Scientist: The target is an ArsR family transcriptional regulator from Gammaproteobacteria: MAIDKVMSEHQRLSILLALGAMNGYQTNDSMLQSACAAYGHTMSNDRVLSHLAWLKEQGLVSLESNGAYTMATLSGRGQDVSNGMATCPGVKKPRAK

The starting design is an antibody Fv: VH: QVQLQESGPGLVKPSETLSLTCTVSGFSVSKGLWHWVRQAPGKGLEWLGVILTGGYTNYNTPFTSRLTISVDTSKNQFSLKLSSVTAADTAVYYCARQLQNYLVHWGQGTLVTVSS VL: EIVLTQSPDFQSVTPKEKVTITCRASQSVGIFLHWYQQKPDQSPKLLIKHASTLASGIPSRFSGSGSGTDFTLTINSLEAEDAATYYCQQGFKFPFTFGQGTKLEIK

Folding the sequences together gives this model.
């Protein structure tokens, strides 16, 4: 087990949780970076974008980029993973409420 | 319709803790992003910080050592505590709700004066 | 932190004239620049979101434009009730920041 693998799982969950906290379930990559830092997960913008690409490949988010920023939108499955109603290997399981 | 209302003492002595409460109606405080913004008399708006779902916070850099924002879900309120106040902390304090990337629902504001 | 600089600081304007206020960001904020109106003794009121979209209930004489670093708020045919202080705010990332404000008065 690599420490980076465990950190990535927590970081991906924090991205999904941050999106779930947004009205409309979407925001830009820089806002996500800021919100994740508030969740205790400080990441470079490149790290956030890398996780977003990974999450998109899993069907947990959708992305739109215009060269200046990336908009991420939480999918229904992404919300279920963030709430513990579904699971995704590579994303940390949320704790019971 | 969402409404926010600030409450708390209007006068605080120097070196003491300023404490304010924002009461939220029409929406659950346990959801969304909740902000404090202040405005010194005759001056512009200054962002203080935000509390996110789950109780996580982000504070503006000058305030990181003195500011605490918290939530009371049983009363549907969120609160501001600013320790070690000086005259420079005299301001109107606003609570606000973030929608997407902007602040849409604002309280009416409450003036807090820091005076001996 | 992202610094927003408004111009002018103050403007005295004749009714029915066009008013232009600018906001310059120290780095790109995409379209995440918002405009607020604040009348004396009132809380700020959202006018324009995402650079150019009118908030609910805002008269069409208000408009916004720009992206990246340079943004403009325009009031076409100023009315007496538009006397207020106007602030830009970036929502691109935390900390949220505001411009220093532009005070409009009616001649």
């Amino acid at each position: 087990m690599a420490i980076d693998k465990v950190m990535s799982e927590h970081q991906r969950l924090s991205i999904l949780l941050a999106l779930g906290a947004m009205n409309g379930y979407q925001t830009n990559d820089s806002m996500l970076q800021s919100a994740c830092a508030a969740y205790g997960h400080t990441m470079s913008n490149d790290r956030v974008l890398s996780h977003l690409a990974w999450l998109k490949e899993q069907g947990l988010v959708s992305l739109e980029s215009n060269g200046a920023y990336t908009m991420a939108t939480l999918s229904g499955r992404g919300q279920d993973v963030s709430n513990g109603m579904a699971t995704c290997p590579g994303v940390k399981k949320p704790r019971a409420k | 319709q969402v409404q926010l209302q600030e409450s708390g003492p209007g006068l605080v002595k120097p070196s003491e803790t300023l404490s304010l409460t924002c009461t939220v109606s029409g929406f659950s405080v346990s959801k969304g992003l909740w902000h404090w913004v202040r405005q010194a008399p005759g001056k512009g708006l200054e962002w203080l910080g935000v509390i996110l779902t789950g109780g996580y916070t982000n504070y503006n850099t000058p305030f990181t050592s003195r500011l605490t924002i918290s939530v009371d879900t049983s009363k549907n309120q969120f609160s501001l505590k600013l320790s070690s106040v000086t005259a420079a902390d005299t301001a109107v304090y606003y609570c606000a709700r973030q929608l997407q990337n902007y602040l849409v629902h604002w309280g009416q504001g409450t003036l807090v004066t820091v005076s001996s | 932190e992202i610094v927003l600089t408004q111009s002018p600081d103050f403007q005295s304007v004749t009714p029915k004239e066009k008013v232009t206020i600018t906001c310059r960001a120290s780095q790109s904020v995409g379209i995440f620049l918002h405009w607020y109106q604040q009348k004396p003794d009132q809380s700020p009121k959202l006018l324009i979101k995402h650079a150019s979209t009118l908030a609910s209930g805002i008269p069409s004489r208000f408009s916004g434009s720009g992206s990246g670093t340079d943004f403009t708020l325009t009031i076409n045919s100023l009315e007496a009730e538009d006397a207020a202080t106007y602030y830009c705010q970036q929502g691109f990332k935390f900390p949220f920041t505001f411009g220093q404000g532009t005070k409009l008065e009616i001649k």

How does it sit?

Colleague: Every structure and binding effect here is computed, with nothing measured. Numbering runs sequentially along each chain. Heavy Leu33 rests against target Ala21 and Met22, heavy Leu99 meets target Asn23, and heavy Leu52 and Tyr56 cover the helix bearing target Ala38 and Tyr39. Heavy Asn101 hydrogen-bonds to a target strand. Light Phe32, Phe92, Phe94 and Phe96 gather around target Asn28 and Met31.

Scientist: By your best estimate, does light phenylalanine 32 to proline strengthen, weaken or preserve binding?

Colleague: Weakens it greatly, by this prediction. In CDR-L1, Phe32 lies against target Asn28, Tyr69 and Met71. The mutant has no reliable pose, but proline removes the aromatic ring and may also distort the loop.

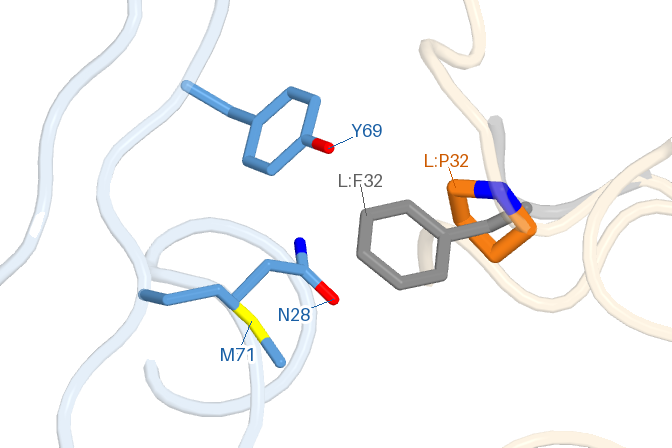
Light phenylalanine 32 (gray) to proline (orange), overlaid on the earlier pose, with target Asn28, Tyr69 and Met71 (blue). In every panel, a dashed line is a polar contact in that particular model; the text counts only contacts that most of the models share.

Scientist: How does binding shift, if at all, with light phenylalanine 32 to asparagine?

Colleague: It is predicted to shift far downward. This mutant cannot be placed with confidence either. Asparagine lacks proline's backbone constraint, so the likelier shared problem is losing a broad hydrophobic face.

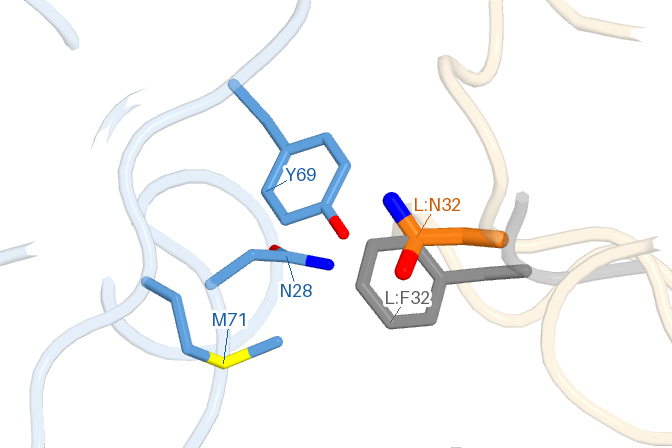
Light phenylalanine 32 to asparagine, with target Asn28, Tyr69 and Met71.

Scientist: What's the effect of heavy tyrosine 56 to glutamine?

Colleague: Negative, as modelled. This CDR-H2 tyrosine leans on target Ala38 and Tyr39. Glutamine's placement is uncertain, but a flexible amide probably covers that helix surface less well than a ring.

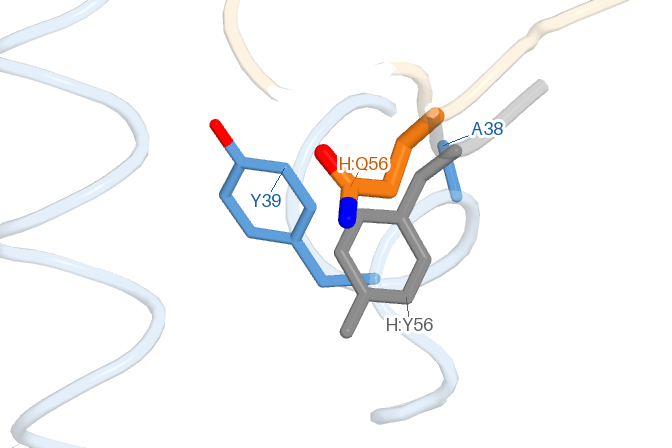
Heavy tyrosine 56 to glutamine, with target Ala38 and Tyr39.

Scientist: Does light phenylalanine 94 to threonine tend to improve or spoil binding?

Colleague: It is expected to spoil it badly. In CDR-L3, Phe94 presses against target Met31 and Ser34, and its backbone hydrogen-bonds to that serine. No dependable pose emerges for the mutant. Threonine may be too short to cover the methionine.

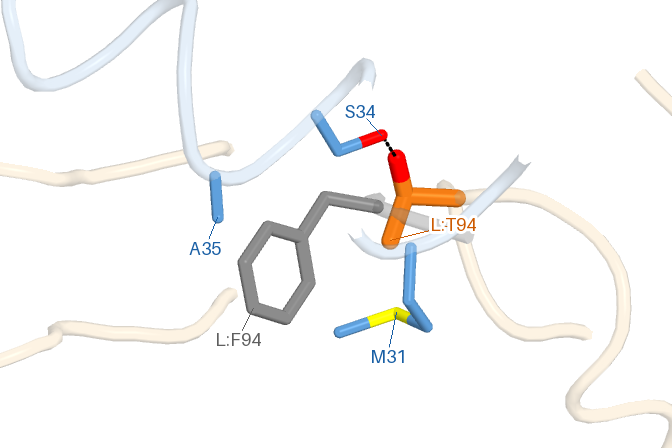
Light phenylalanine 94 to threonine, with target Met31, Ser34 and Ala35.

Scientist: Would you estimate that heavy leucine 52 to valine strengthens, weakens or preserves binding?

Colleague: Roughly preserves it, by this prediction, so the starting design remains the incumbent. Leucine reaches target Ala35, Ala38 and Tyr39, while the shorter valine keeps only Tyr39. Heavy Asn101 and the light Phe92 backbone lose hydrogen bonds to target Asn28, but heavy Arg97 gains one to target Asn23, perhaps compensating.

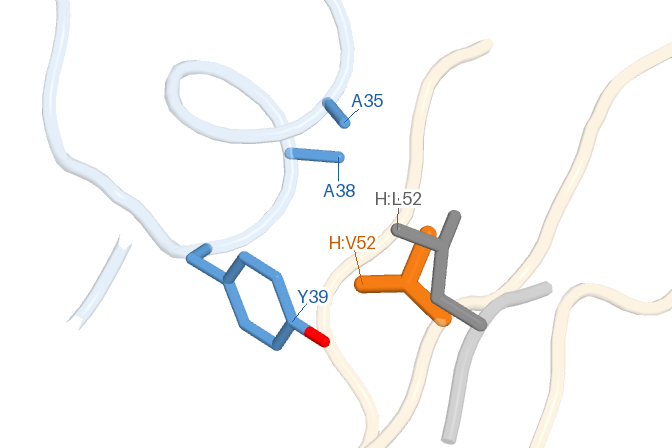
Heavy leucine 52 to valine, with target Ala35, Ala38 and Tyr39.

Scientist: Which way, if any, does binding move with light phenylalanine 92 to threonine?

Colleague: Sharply downward, in the prediction. Light Phe92 contacts target Asn28 and Ser30, while its backbone hydrogen-bonds to target Asn28 and Met31. The mutant's pose is unresolved. Threonine branches close to the backbone and might disturb those bonds.

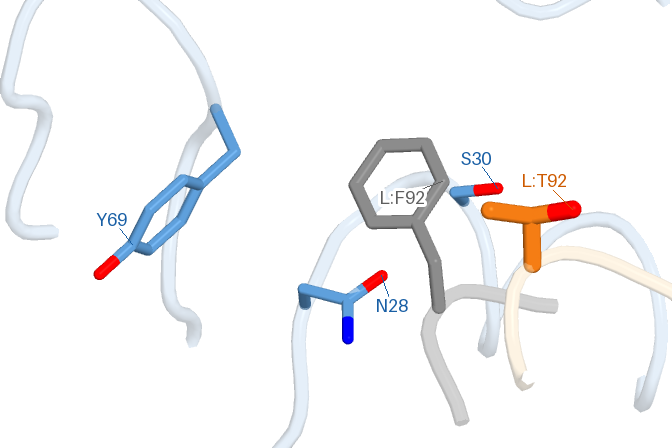
Light phenylalanine 92 to threonine, with target Asn28, Ser30 and Tyr69.

Scientist: Briefly, what's the effect of heavy threonine 57 to phenylalanine?

Colleague: Strongly negative, as computed. The threonine only grazes target Ala38, and the mutant has no trustworthy pose, so the contacts don't explain the drop.

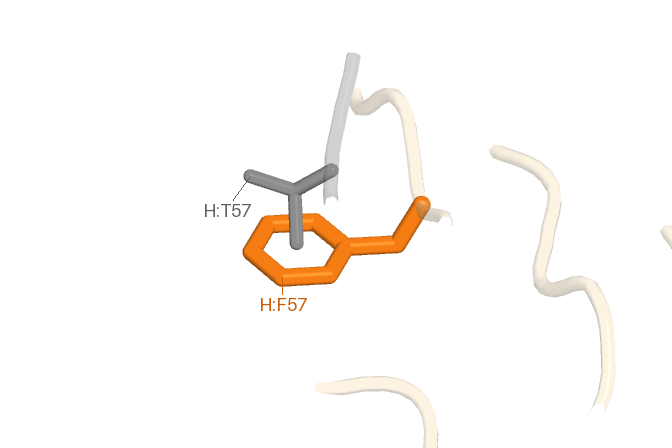
Heavy threonine 57 to phenylalanine, with no target residue near enough to draw.

Scientist: Does heavy arginine 97 to lysine tend to help or hurt binding?

Colleague: It seems to do neither in the prediction, and arginine stays. This CDR-H3 arginine just brushes target Asn23. Lysine keeps the positive charge and hydrogen-bonds to that residue, but an added bond need not bring a net gain.

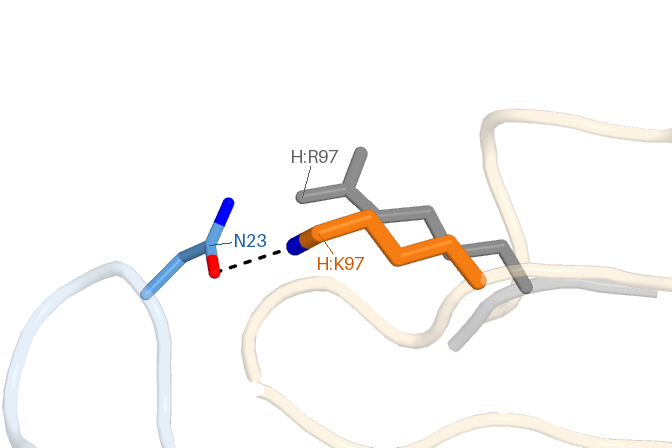
Heavy arginine 97 to lysine, with target Asn23.

Scientist: What's your estimate for heavy leucine 52 to tyrosine: stronger, weaker or unchanged?

Colleague: Weaker, by this prediction. Leucine fits against target Ala35, Ala38 and Tyr39, whereas the mutant's arrangement is unclear. Since valine is tolerated, tyrosine may be too bulky.

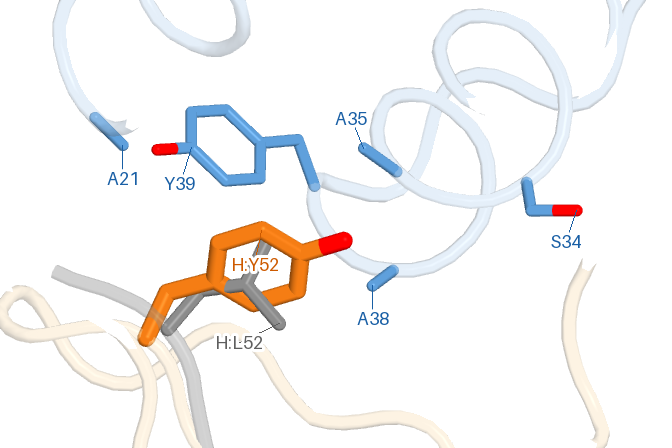
Heavy leucine 52 to tyrosine, overlaid on the earlier pose, with target Ala35, Ala38 and Tyr39 among the residues drawn.

Scientist: How does binding shift, if at all, with heavy threonine 53 to proline?

Colleague: Far upward, as modelled, and this mutant becomes the incumbent. Threonine only skims target Ala21 and Tyr39. Proline settles against Ala21, and light Phe92 gains contact with target Tyr69. The nonpolar ring plausibly suits alanine's methyl group and may also steady CDR-H2.

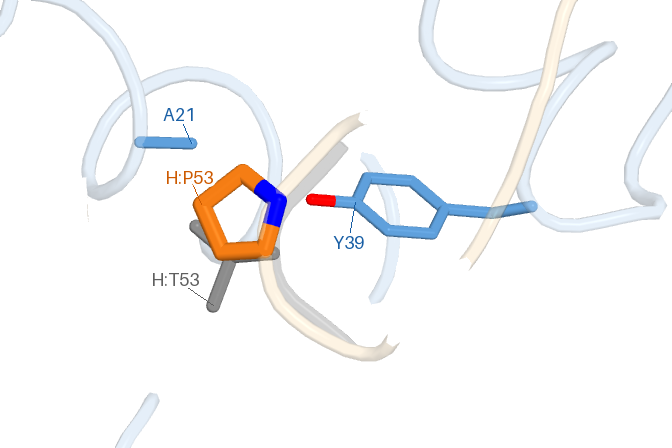
Heavy threonine 53 to proline, with target Ala21 and Tyr39.

Scientist: On that incumbent, what's the effect of light lysine 93 to leucine?

Colleague: Very negative, the prediction says. Lysine lies along target Ser30, whereas leucine makes only glancing contact with target Ser30, Met31 and Ser34. Light Ile31 also replaces light Phe92 against target Tyr69. A long, flexible chain with a charged tip may suit this polar spot better than a branched hydrophobic one.

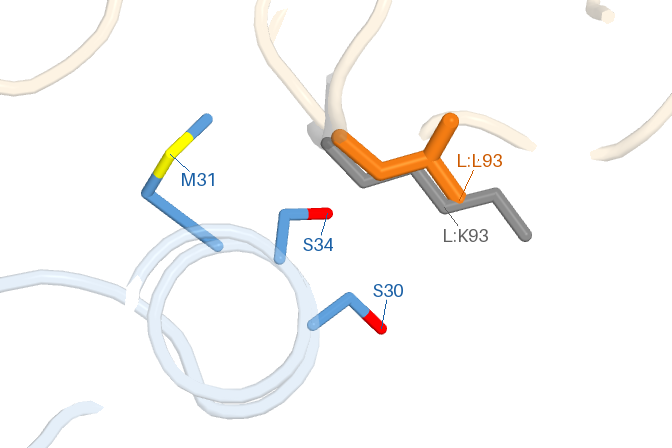
Light lysine 93 to leucine, with target Ser30, Met31 and Ser34.

Scientist: Does heavy asparagine 101 to aspartate tend to improve or spoil binding?

Colleague: It is predicted to spoil it. Asparagine hydrogen-bonds to target Thr27 and Asn28, while aspartate rests against target Met31 instead. Light Phe92 loses packing against target Asn28 and Tyr69, and light Lys93 against target Ser30. New contacts, including a hydrogen bond from heavy Gln100 to target Gln26, don't make up the difference. The strand probably prefers a neutral amide, which can donate hydrogen bonds as well as accept them.

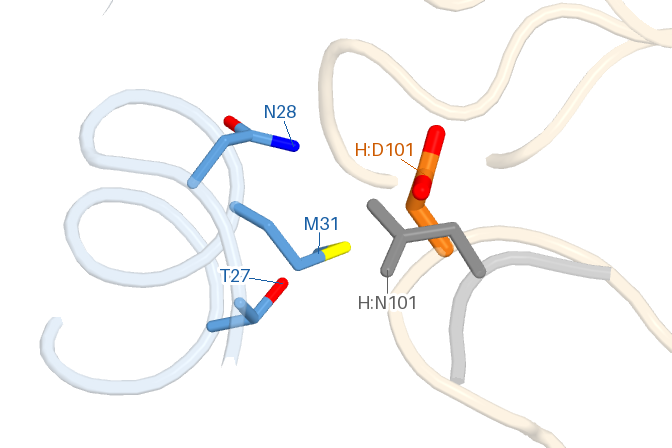
Heavy asparagine 101 to aspartate, with target Thr27, Asn28 and Met31.

Scientist: By your estimate, does light phenylalanine 92 to asparagine strengthen, weaken or preserve binding?

Colleague: Strengthens it, by this prediction, and the mutation joins heavy Pro53 in the incumbent. The ring's packing against target Asn28, Ser30 and Tyr69 goes, but the backbone bonds survive and the new amide hydrogen-bonds to target Asn28. So a ring is dispensable here. Threonine, tried before heavy Pro53 was present, may lack the reach or geometry for that bond.

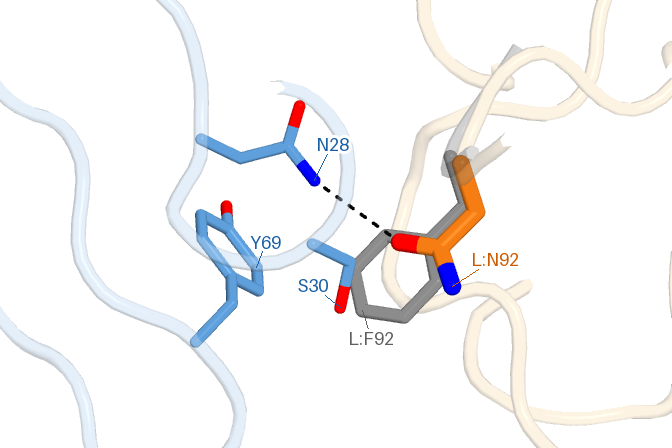
Light phenylalanine 92 to asparagine, with target Asn28, Ser30 and Tyr69.

Scientist: Does binding shift with heavy asparagine 58 to tyrosine?

Colleague: It is computed to shift upward, so the incumbent takes this mutation too. Asparagine scarcely reaches target Ser34 and Ala38, while tyrosine lies against Ala38. The larger ring probably buries more of that helix face.

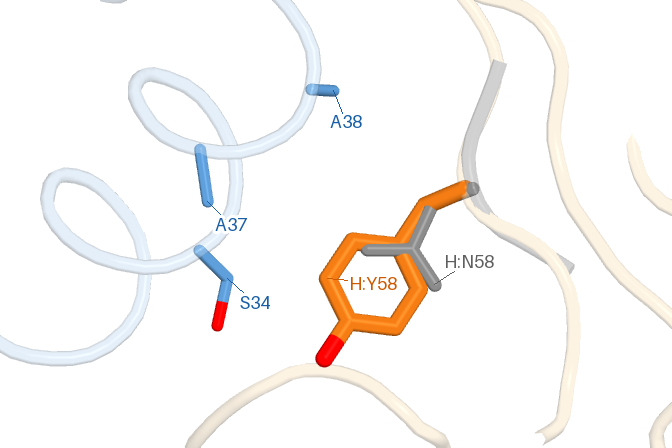
Heavy asparagine 58 to tyrosine, with target Ser34, Ala37 and Ala38.

Scientist: In brief, what's the effect of light phenylalanine 32 to glutamine?

Colleague: Strongly negative, as predicted. Close packing against target Asn28, Tyr69 and Met71 dwindles to faint contact with Asn28 and Tyr69, although heavy Tyr56 picks up contact with target Ala38. As with proline and asparagine, the missing aromatic surface is the likely cause.

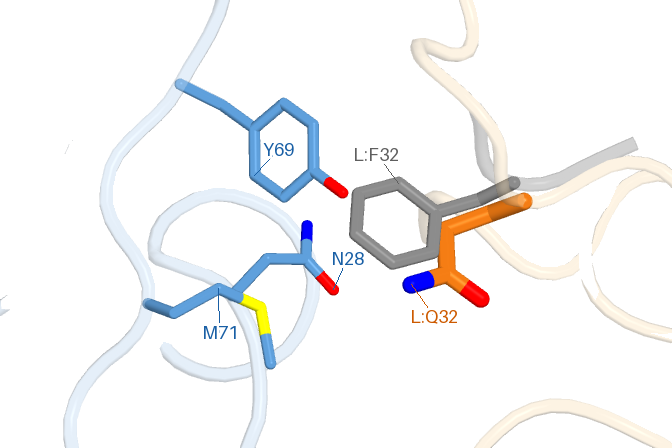
Light phenylalanine 32 to glutamine, with target Asn28, Tyr69 and Met71.

Scientist: Would heavy leucine 33 to asparagine tend to improve or spoil binding?

Colleague: It is expected to spoil it. This CDR-H1 leucine nestles against target Ala21 and Met22, which asparagine hardly engages. Heavy Leu52 also loses contact with target Ala38. A polar amide seems a poor match for this nonpolar patch, despite its similar size.

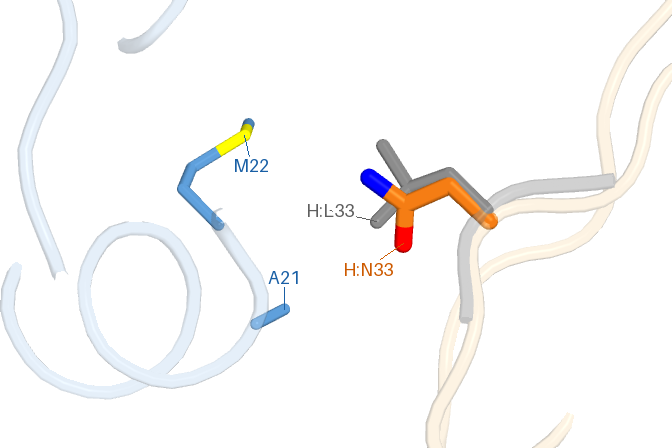
Heavy leucine 33 to asparagine, with target Ala21 and Met22.

Scientist: Which design is best overall?

Colleague: The incumbent carrying heavy threonine 53 to proline, heavy asparagine 58 to tyrosine and light phenylalanine 92 to asparagine. It is predicted to bind far better than the start, with a confidently modelled interface.

Its sequence is: VH: QVQLQESGPGLVKPSETLSLTCTVSGFSVSKGLWHWVRQAPGKGLEWLGVILPGGYTYYNTPFTSRLTISVDTSKNQFSLKLSSVTAADTAVYYCARQLQNYLVHWGQGTLVTVSS VL: EIVLTQSPDFQSVTPKEKVTITCRASQSVGIFLHWYQQKPDQSPKLLIKHASTLASGIPSRFSGSGSGTDFTLTINSLEAEDAATYYCQQGNKFPFTFGQGTKLEIK

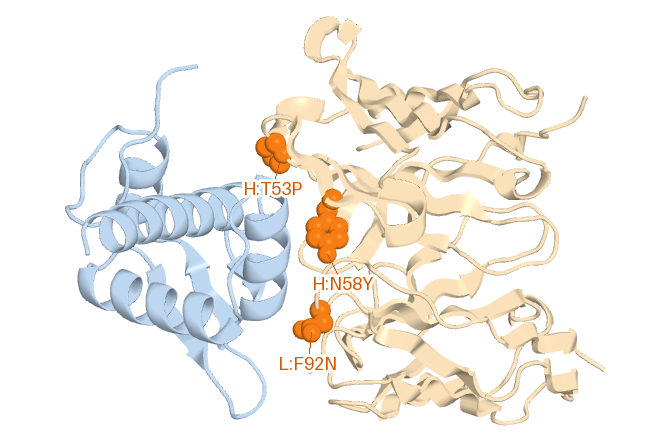
The whole final complex, with the target pale blue, the binder pale orange and side chains that differ from the start as orange spheres.

Scientist: What does this target want from a binder?

Colleague: The predictions favor nonpolar packing around a hydrogen-bonded center. On the heavy chain, that means Leu33 and Pro53 against target Ala21, a modest aliphatic residue at 52, and aromatic rings at 56 and 58 over target Tyr39 and Ala38. On the light chain, they favor Phe32 against target Tyr69 and Met71, Phe94 against target Met31, and Lys93 beside target Ser30. In the center, they favor neutral amides at heavy 101 and light 92, bonding to target Asn28.

They disfavor trading the packing side chains at heavy 33 and 56 or light 32 and 94 for polar ones. Also to be avoided, by these predictions, are bulky rings at heavy 52 and 57, aspartate at heavy 101, proline at light 32, threonine at light 92 and leucine at light 93.